# Reading a nanobody interface with DHRS7

The starting design is a 123-residue nanobody modeled against DHRS7 from Branchiostoma lanceolatum. Both chains are numbered sequentially, without an antibody numbering scheme.

Target sequence: MPDLKEKVAIITGASSGIGRGTAVEFAQLGAHLALTGRNQEKLQATAKACVEAGTPQDKILLVTGDICDEQLQKNLVEQTVQKFGRVDVLVMTLS

Starting design: QVQLQESGGGLVQAGGSLRLTCALSERIENLVLLGWFRQPPGKEREFVASLAWSDGKAHYTDSVKGRFTISRDNAENTLYLQMNSLKTEDTAVYYCAALTLTSLRGFRFYYYWGQGTQVTVSS

Modelled complex:
């Protein structure tokens, strides 16, 4: 019921499994997305599924890498705030 | 302890202007974003404007674009919100916020919030 219109969510582990499913569900609710995962091709597939679910491609940020790496964490957050100007939700899916 | 203190709120007629100020008590390590949020009467807190710390890029919610300007003064450790062409729907408590990333152990966000300043726009 509650939508996520214009909310910005960072979702880890988004390449497959629960992380991908969560990303698609958030897209259906109108969220703007920052998605991270280790496999770029799988992450791109998740982004495509999110576009099909209703989130415009220009409202999806992909950052490929290992979320356990502190430099990746910093890059992810900086790119997210530079692109979207906010962070509302963090979803940690450990893979 | 980091504290954020807003000032500059008040009562203003529609079409008027106010400038909000947010003083930070000390430098915030690992700062990623400074911003303004507001809570209208009977509604949840909503995003207004932000500055990305690293490149200074500003973002605005659609309803304030062209009317509000966010800026900062690094020398005085201060964030501003210039609000022009105010409307009655801009009536709210305005909060300053600072988003930080803790990088010591685990990936975690922390928001520091001010206590809020009331803005009331009369018709």
């Amino acid at each position: 019921m509650p939508d996520l219109k214009e909310k910005v969510a960072i979702i880890t582990g988004a390449s497959s499994g629960i992380g991908r499913g969560t990303a698609v569900e958030f897209a259906q609710l109108g969220a703007h997305l920052a998605l991270t995962g280790r496999n770029q091709e799988k992450l791109q597939a998740t982004a495509k599924a999110c576009v099909e679910a209703g989130t415009p491609q220009d409202k999806i940020l992909l950052v490929t890498g290992d979320i356990c790496d502190e430099q990746l964490q910093k890059n992810l957050v900086e790119q997210t705030v530079q692109k979207f100007g906010r962070v509302d939700v963090l979803v940690m899916t450990l893979s | 302890q980091v504290q954020l203190q807003e000032s500059g709120g008040g009562l203003v007629q529609a079409g008027g202007s106010l400038r909000l100020t947010c003083a930070l008590s000390e430098r915030i390590e690992n700062l990623v974003l400074l911003g303004w949020f507001r809570q209208p009467p009977g509604k949840e807190r909503e995003f207004v404007a932000s500055l990305a710390w690293s490149d200074g890029k500003a973002h605005y919610t659609d309803s304030v674009k062209g009317r509000f300007t966010i800026s900062r003064d690094n020398a005085e450790n201060t964030l501003y919100l210039q609000m022009n062409s105010l409307k009655t729907e801009d009536t709210a408590v305005y909060y300053c916020a600072a988003l930080t990333l803790t990088s010591l152990r685990g990936f975690r966000f922390y928001y520091y919030w001010g206590q809020g300043t009331q803005v009331t726009v009369s018709s």

The binder's CDR2 sits at the end of a target helix, around Q82 to G85, while CDR1 touches V77, V81 and G85. CDR3 lies against the same helix and the neighboring loop and strand, around V87 and L90. All structures and binding outcomes here are computed, and none has been tested experimentally.

Each step changes the binder and is compared with the current lead, initially the starting design.

## Step 1: S50L/S103G

Briefly: S50L/S103G and binding?

Prediction: Greatly impairs it, so the current lead stays. In CDR2, S50 hydrogen-bonds to the backbone of target G85, while CDR3's S103 only grazes target E70. Leucine cannot make that bond, a plausible cost, but the variant has no reliable pose and neither change is tested alone.

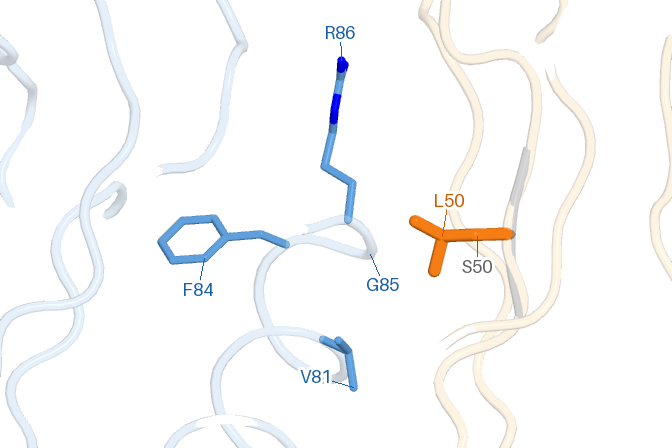
S50L laid onto the earlier pose near target V81 and F84 to R86, with the old side chain gray, the new orange and target residues blue. Only one of the repeated predictions is pictured each time, with dashes for its possible hydrogen bonds; a bond that most other predictions lack is treated as absent in the text.

## Step 2: S50Y/K57A

Predict the consequence of S50Y/K57A for target engagement.

Prediction: Probably much weaker engagement; the pair is dropped. K57, also in CDR2, hardly reaches target Q82. Tyrosine retains a hydroxyl at 50 but holds it much farther out. No dependable pose emerges, so a need for something small beside target G85 remains an inference.

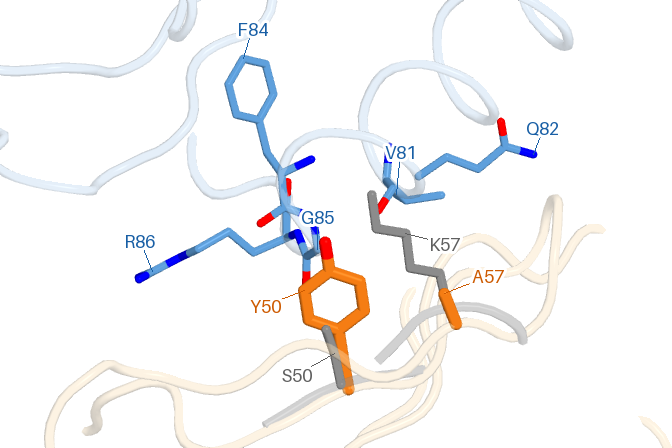
S50Y/K57A laid onto the earlier pose near target Q82, G85 and R86.

## Step 3: H59K

Does the H59K variant bind more tightly than the current lead?

Prediction: No, far less tightly, and H59 stays. This CDR2 histidine hydrogen-bonds to the backbone of target Q82 and K83 and rests against Q82 through G85. Lysine yields no convincing pose, perhaps because a flexible chain cannot replace a compact ring that both packs and bonds.

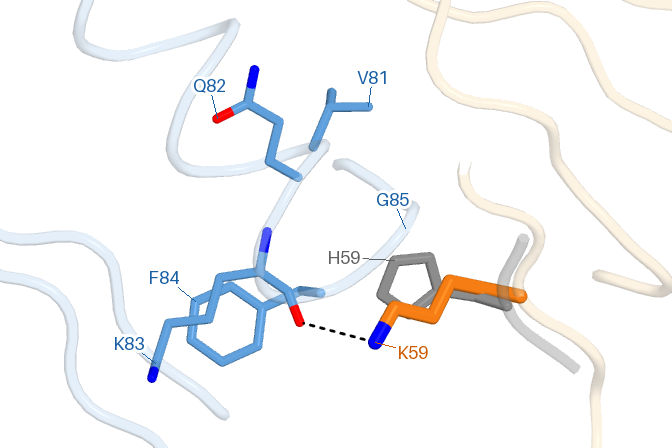
H59K beside target V81 through G85.

## Step 4: D55N/L101I

Is binding lower or higher after D55N/L101I?

Prediction: Higher, and this becomes the current lead. In CDR2, N55 keeps the contact with target Q82 while shedding a negative charge. In CDR3, I101 retains target V77 and adds K74. Binder S103 gains a hydrogen bond to target Q73, and binder F109 trades target I10 and V77 for V89. Either change could be responsible.

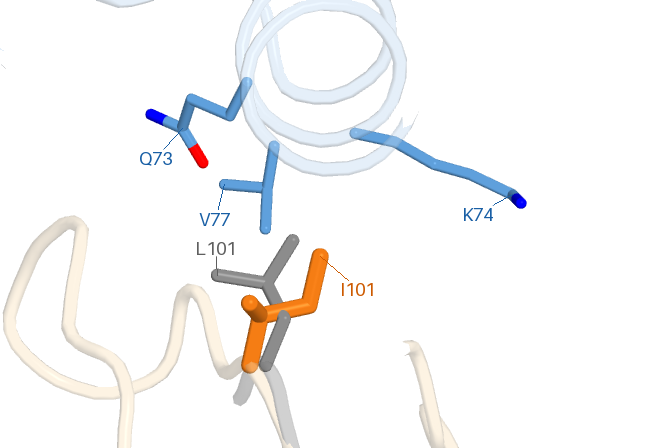
L101I beside target Q73, K74 and V77.

## Step 5: L33R/I101T

How would binding shift if the binder took on L33R/I101T?

Prediction: It would likely weaken sharply; neither change is kept. CDR1's L33 lies against target V81 and G85, and I101 against target K74 and V77. Both replacements bring polar groups to valine surfaces, a possible explanation, though there is no trustworthy pose to inspect.

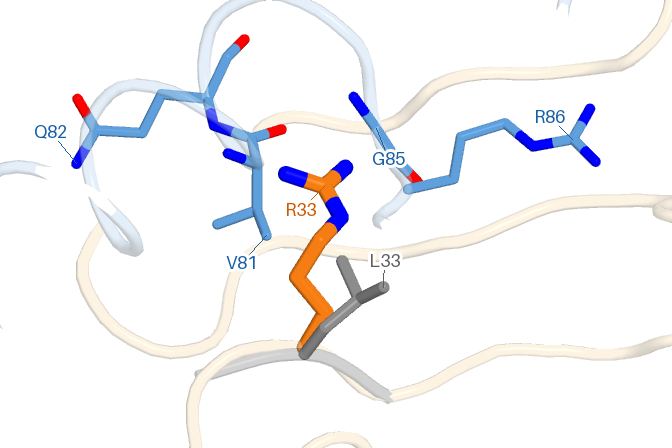
L33R laid onto the earlier pose near target V81, G85 and R86.

## Step 6: S103L

Is binding impaired by S103L?

Prediction: Not at all; it's enhanced, and L103 joins the current lead. Serine touches target E70 and hydrogen-bonds to Q73; leucine gives up that bond and packs against E70 and K74. Even charged side chains have nonpolar stems, which leucine may cover. Binder F109 also gains target D88, and binder D62 is no longer close to the like-charged target E6.

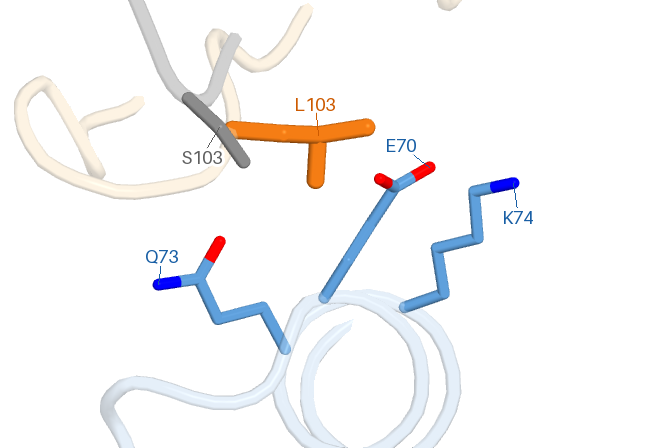
S103L beside target E70, Q73 and K74.

## Step 7: H59F/L104F

Briefly: H59F/L104F and binding?

Prediction: Impairs it, leaving the current lead in place. F59 still covers target Q82 through G85 but cannot form histidine's hydrogen bonds. In CDR3, L104 touches target E70 and bonds through its backbone to Q73, whereas F104 merely brushes both. Either loss could matter.

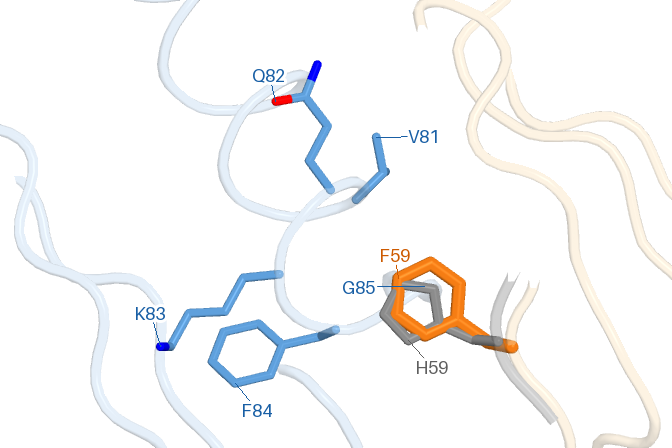
H59F beside target V81 through G85.

## Step 8: S54R

Predict the consequence of S54R for target engagement.

Prediction: Probably no appreciable change, so S54 stays. This CDR2 position exchanges a hydrogen bond to target Q82 for a salt bridge with target E78. The two interactions may be of similar worth, since pairing charges means giving up favorable contact with water.

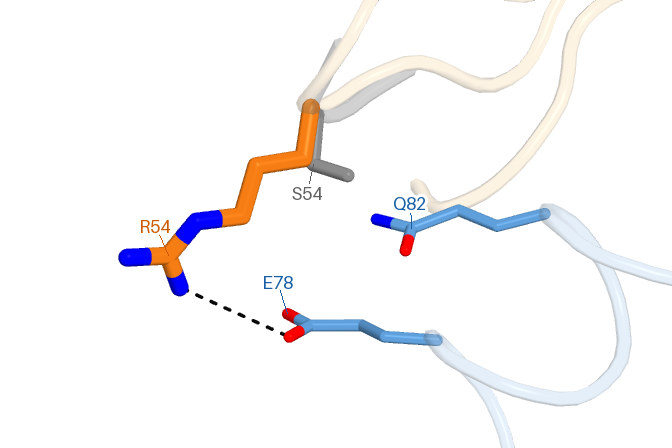
S54R beside target E78 and Q82.

## Step 9: V32W/L104G

Does the V32W/L104G variant bind more tightly than the current lead?

Prediction: Yes, more tightly, and both changes carry forward. In CDR1, valine touches target V77 and V81, while the broader tryptophan spans V77 and E78. G104 loses target E70 but keeps the backbone bond to Q73, which needs no side chain. Around target Q82, binder N55 and K57 gain hydrogen bonds as S54 loses one and A52 loses contact. The credit cannot be divided between the changes.

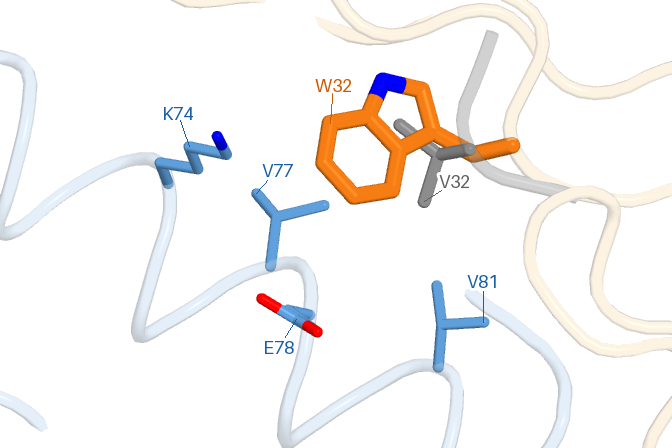
V32W beside target K74, V77, E78 and V81.

## Step 10: L33Y/L99V

Is binding lower or higher after L33Y/L99V?

Prediction: Lower; the current lead stands. Y33 gains a hydrogen bond to the backbone of target V87 but loses G85. In CDR3, L99 reaches target V87, whereas the shorter valine makes no lasting contact. Binder H59 also loses its hold on target K83. These losses may outweigh the new bond.

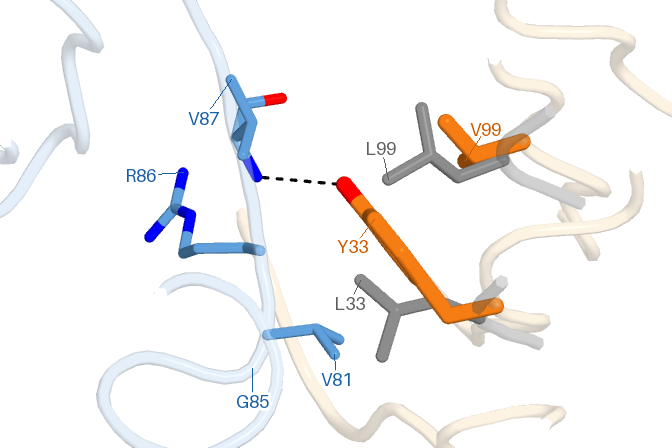
L33Y/L99V beside target V81 and G85 through V87.

## Step 11: H59Y/G104S

How would binding shift if the binder took on H59Y/G104S?

Prediction: It would likely weaken, so the pair is set aside. Y59 bonds to the backbone of target V81 and Q82, instead of Q82 and K83, and stops touching K83. S104 loses glycine's backbone bond to target Q73, and binder K57 loses its bond to target Q82. Both sites may contribute.

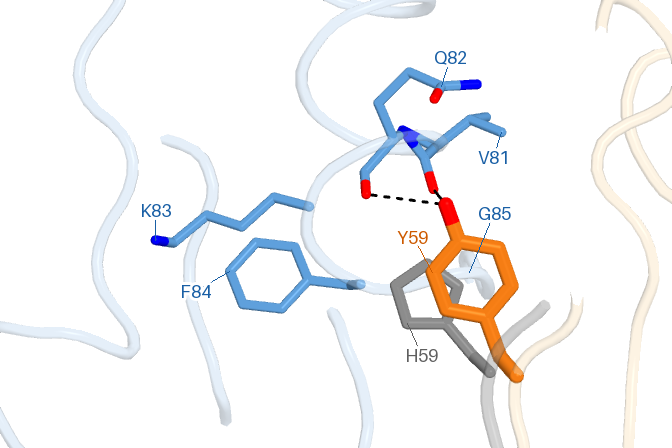
H59Y beside target V81 through G85.

## Step 12: F109I

Is binding impaired by F109I?

Prediction: No, it's essentially preserved, and F109 remains. This CDR3 phenylalanine lies along target V87 through L90. Isoleucine loses D88 but keeps all the nonpolar partners, suggesting that hydrophobic bulk matters more here than an aromatic ring.

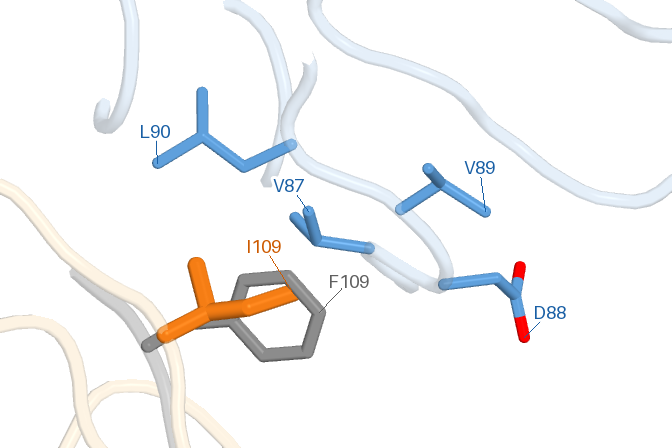
F109I beside target V87 through L90.

## Step 13: I101D/G104A

Briefly: I101D/G104A and binding?

Prediction: Severely impairs it; the current lead is unchanged. Neither new residue holds a stable contact, so packing on target V77 at 101 and the bond to target Q73 at 104 both disappear. Binder N55 and K57 also lose their bonds to target Q82. A charge facing valine is a likely liability, though it is not tested alone.

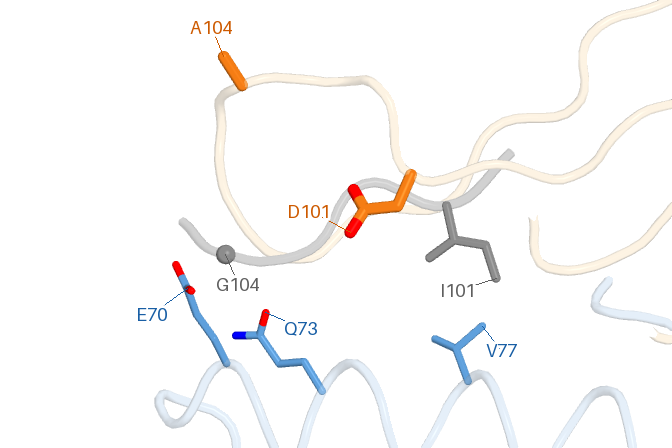
I101D/G104A beside target E70, Q73 and V77.

## Step 14: H59N/F107P

Predict the consequence of H59N/F107P for target engagement.

Prediction: Probably far weaker engagement, and both are discarded. N59 keeps only target G85, without histidine's backbone bonds. CDR3's F107 reaches target I67, Q73, V77, L90 and M92; the smaller proline loses V77 and L90. Thinning both contact clusters together may explain the size of the drop.

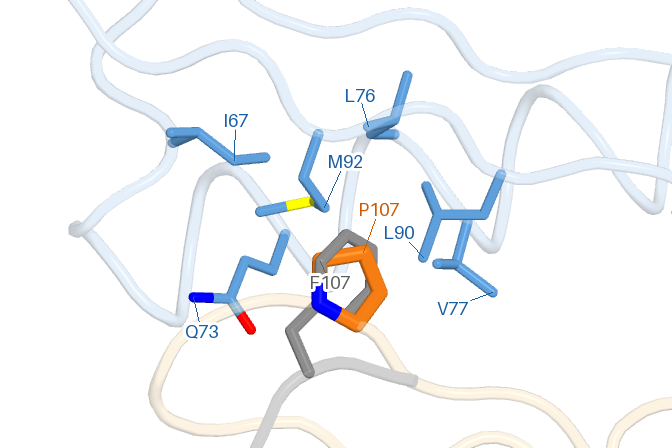
F107P among target I67, Q73, L76, V77, L90 and M92.

## Step 15: L33S/H59Y

Does the L33S/H59Y variant bind more tightly than the current lead?

Prediction: No, less tightly; the current lead holds. L33 contacts target V81, G85 and R86, but serine only skims G85, presumably leaving a gap. Y59 again shifts its bonds to target V81 and Q82 and loses K83. Either change could account for the decline.

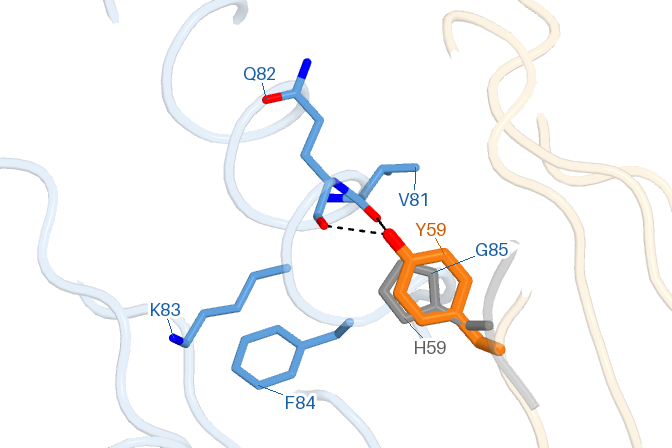
H59Y beside target V81 through G85.

## Step 16: H59S/L103R

Is binding lower or higher after H59S/L103R?

Prediction: Much lower, so neither carries forward. S59 loses histidine's backbone bonds and scarcely meets target F84 and G85, probably because it is too short. R103 keeps target Q73 and K74 but loses E70, forming no salt bridge despite the opposite charge. Their separate costs are unknown.

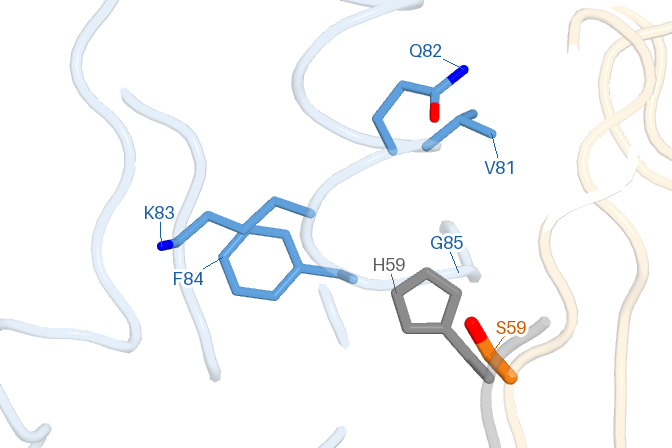
H59S beside target V81 through G85.

## Step 17: W32K/S54K

How would binding shift if the binder took on W32K/S54K?

Prediction: It would probably not shift much, and the current lead remains. K32 keeps target V77 and turns tryptophan's packing on E78 into a salt bridge, which may compensate for the lost ring. Position 54 stays marginal, grazing target E78 instead of Q82.

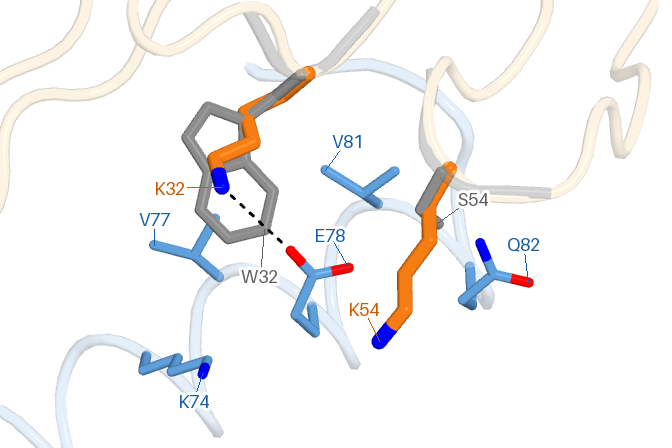
W32K/S54K beside target K74, V77, E78, V81 and Q82.

## Step 18: I101F/G104L

Is binding impaired by I101F/G104L?

Prediction: No, it's about the same, and the pair is not adopted. F101 adds target I10 and V87 to V77, while L104 regains target E70 and keeps the backbone bond to Q73. Binder S54 gains hydrogen bonds, but L33, N55 and L103 each lose an interaction. The gains and losses may cancel.

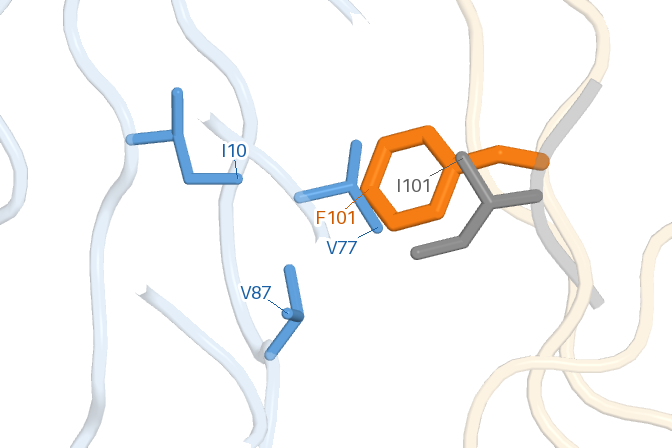
I101F beside target I10, V77 and V87.

## The final design

The best design comes from step 9 and carries V32W/D55N/L101I/S103L/L104G. It has a confidently modeled interface and is predicted to bind far better than the start.

Final sequence: QVQLQESGGGLVQAGGSLRLTCALSERIENLWLLGWFRQPPGKEREFVASLAWSNGKAHYTDSVKGRFTISRDNAENTLYLQMNSLKTEDTAVYYCAALTITLGRGFRFYYYWGQGTQVTVSS

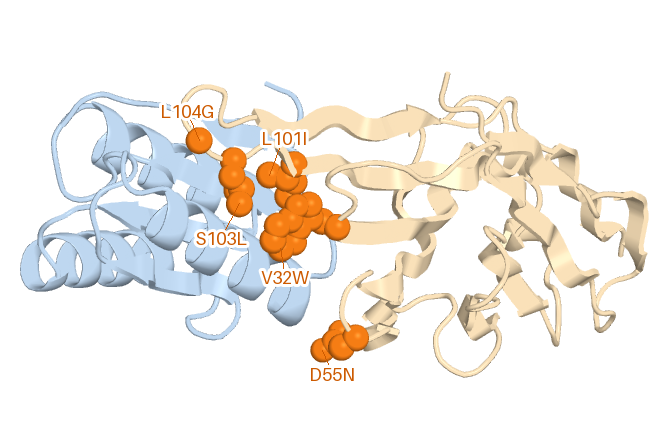
The final complex, with the target pale blue, the binder pale orange and side chains that differ from the start as orange spheres.

## What this target wants

At the end of the target helix, the predictions favor binder H59, whose ring packs while bonding to the backbone of Q82 and K83, and a small hydrogen-bonding S50 beside target G85. Every variant replacing either fares worse, although only H59K is tested alone.

Across the target's nonpolar surface, they favor hydrophobic binder residues: leucine at 33, 99 and 103, isoleucine or phenylalanine at 101 and 109, and phenylalanine at 107. Binder position 104 appears to need its backbone bond to target Q73, which glycine and leucine both preserve. Position 32 accommodates tryptophan or lysine against target V77 and E78.

The predictions argue against polar or charged residues at binder 33 and 101, bulk at 50, and shrinking 99 or 107, though this evidence comes from paired changes. New salt bridges to target E78 are tolerated but bring no predicted gain.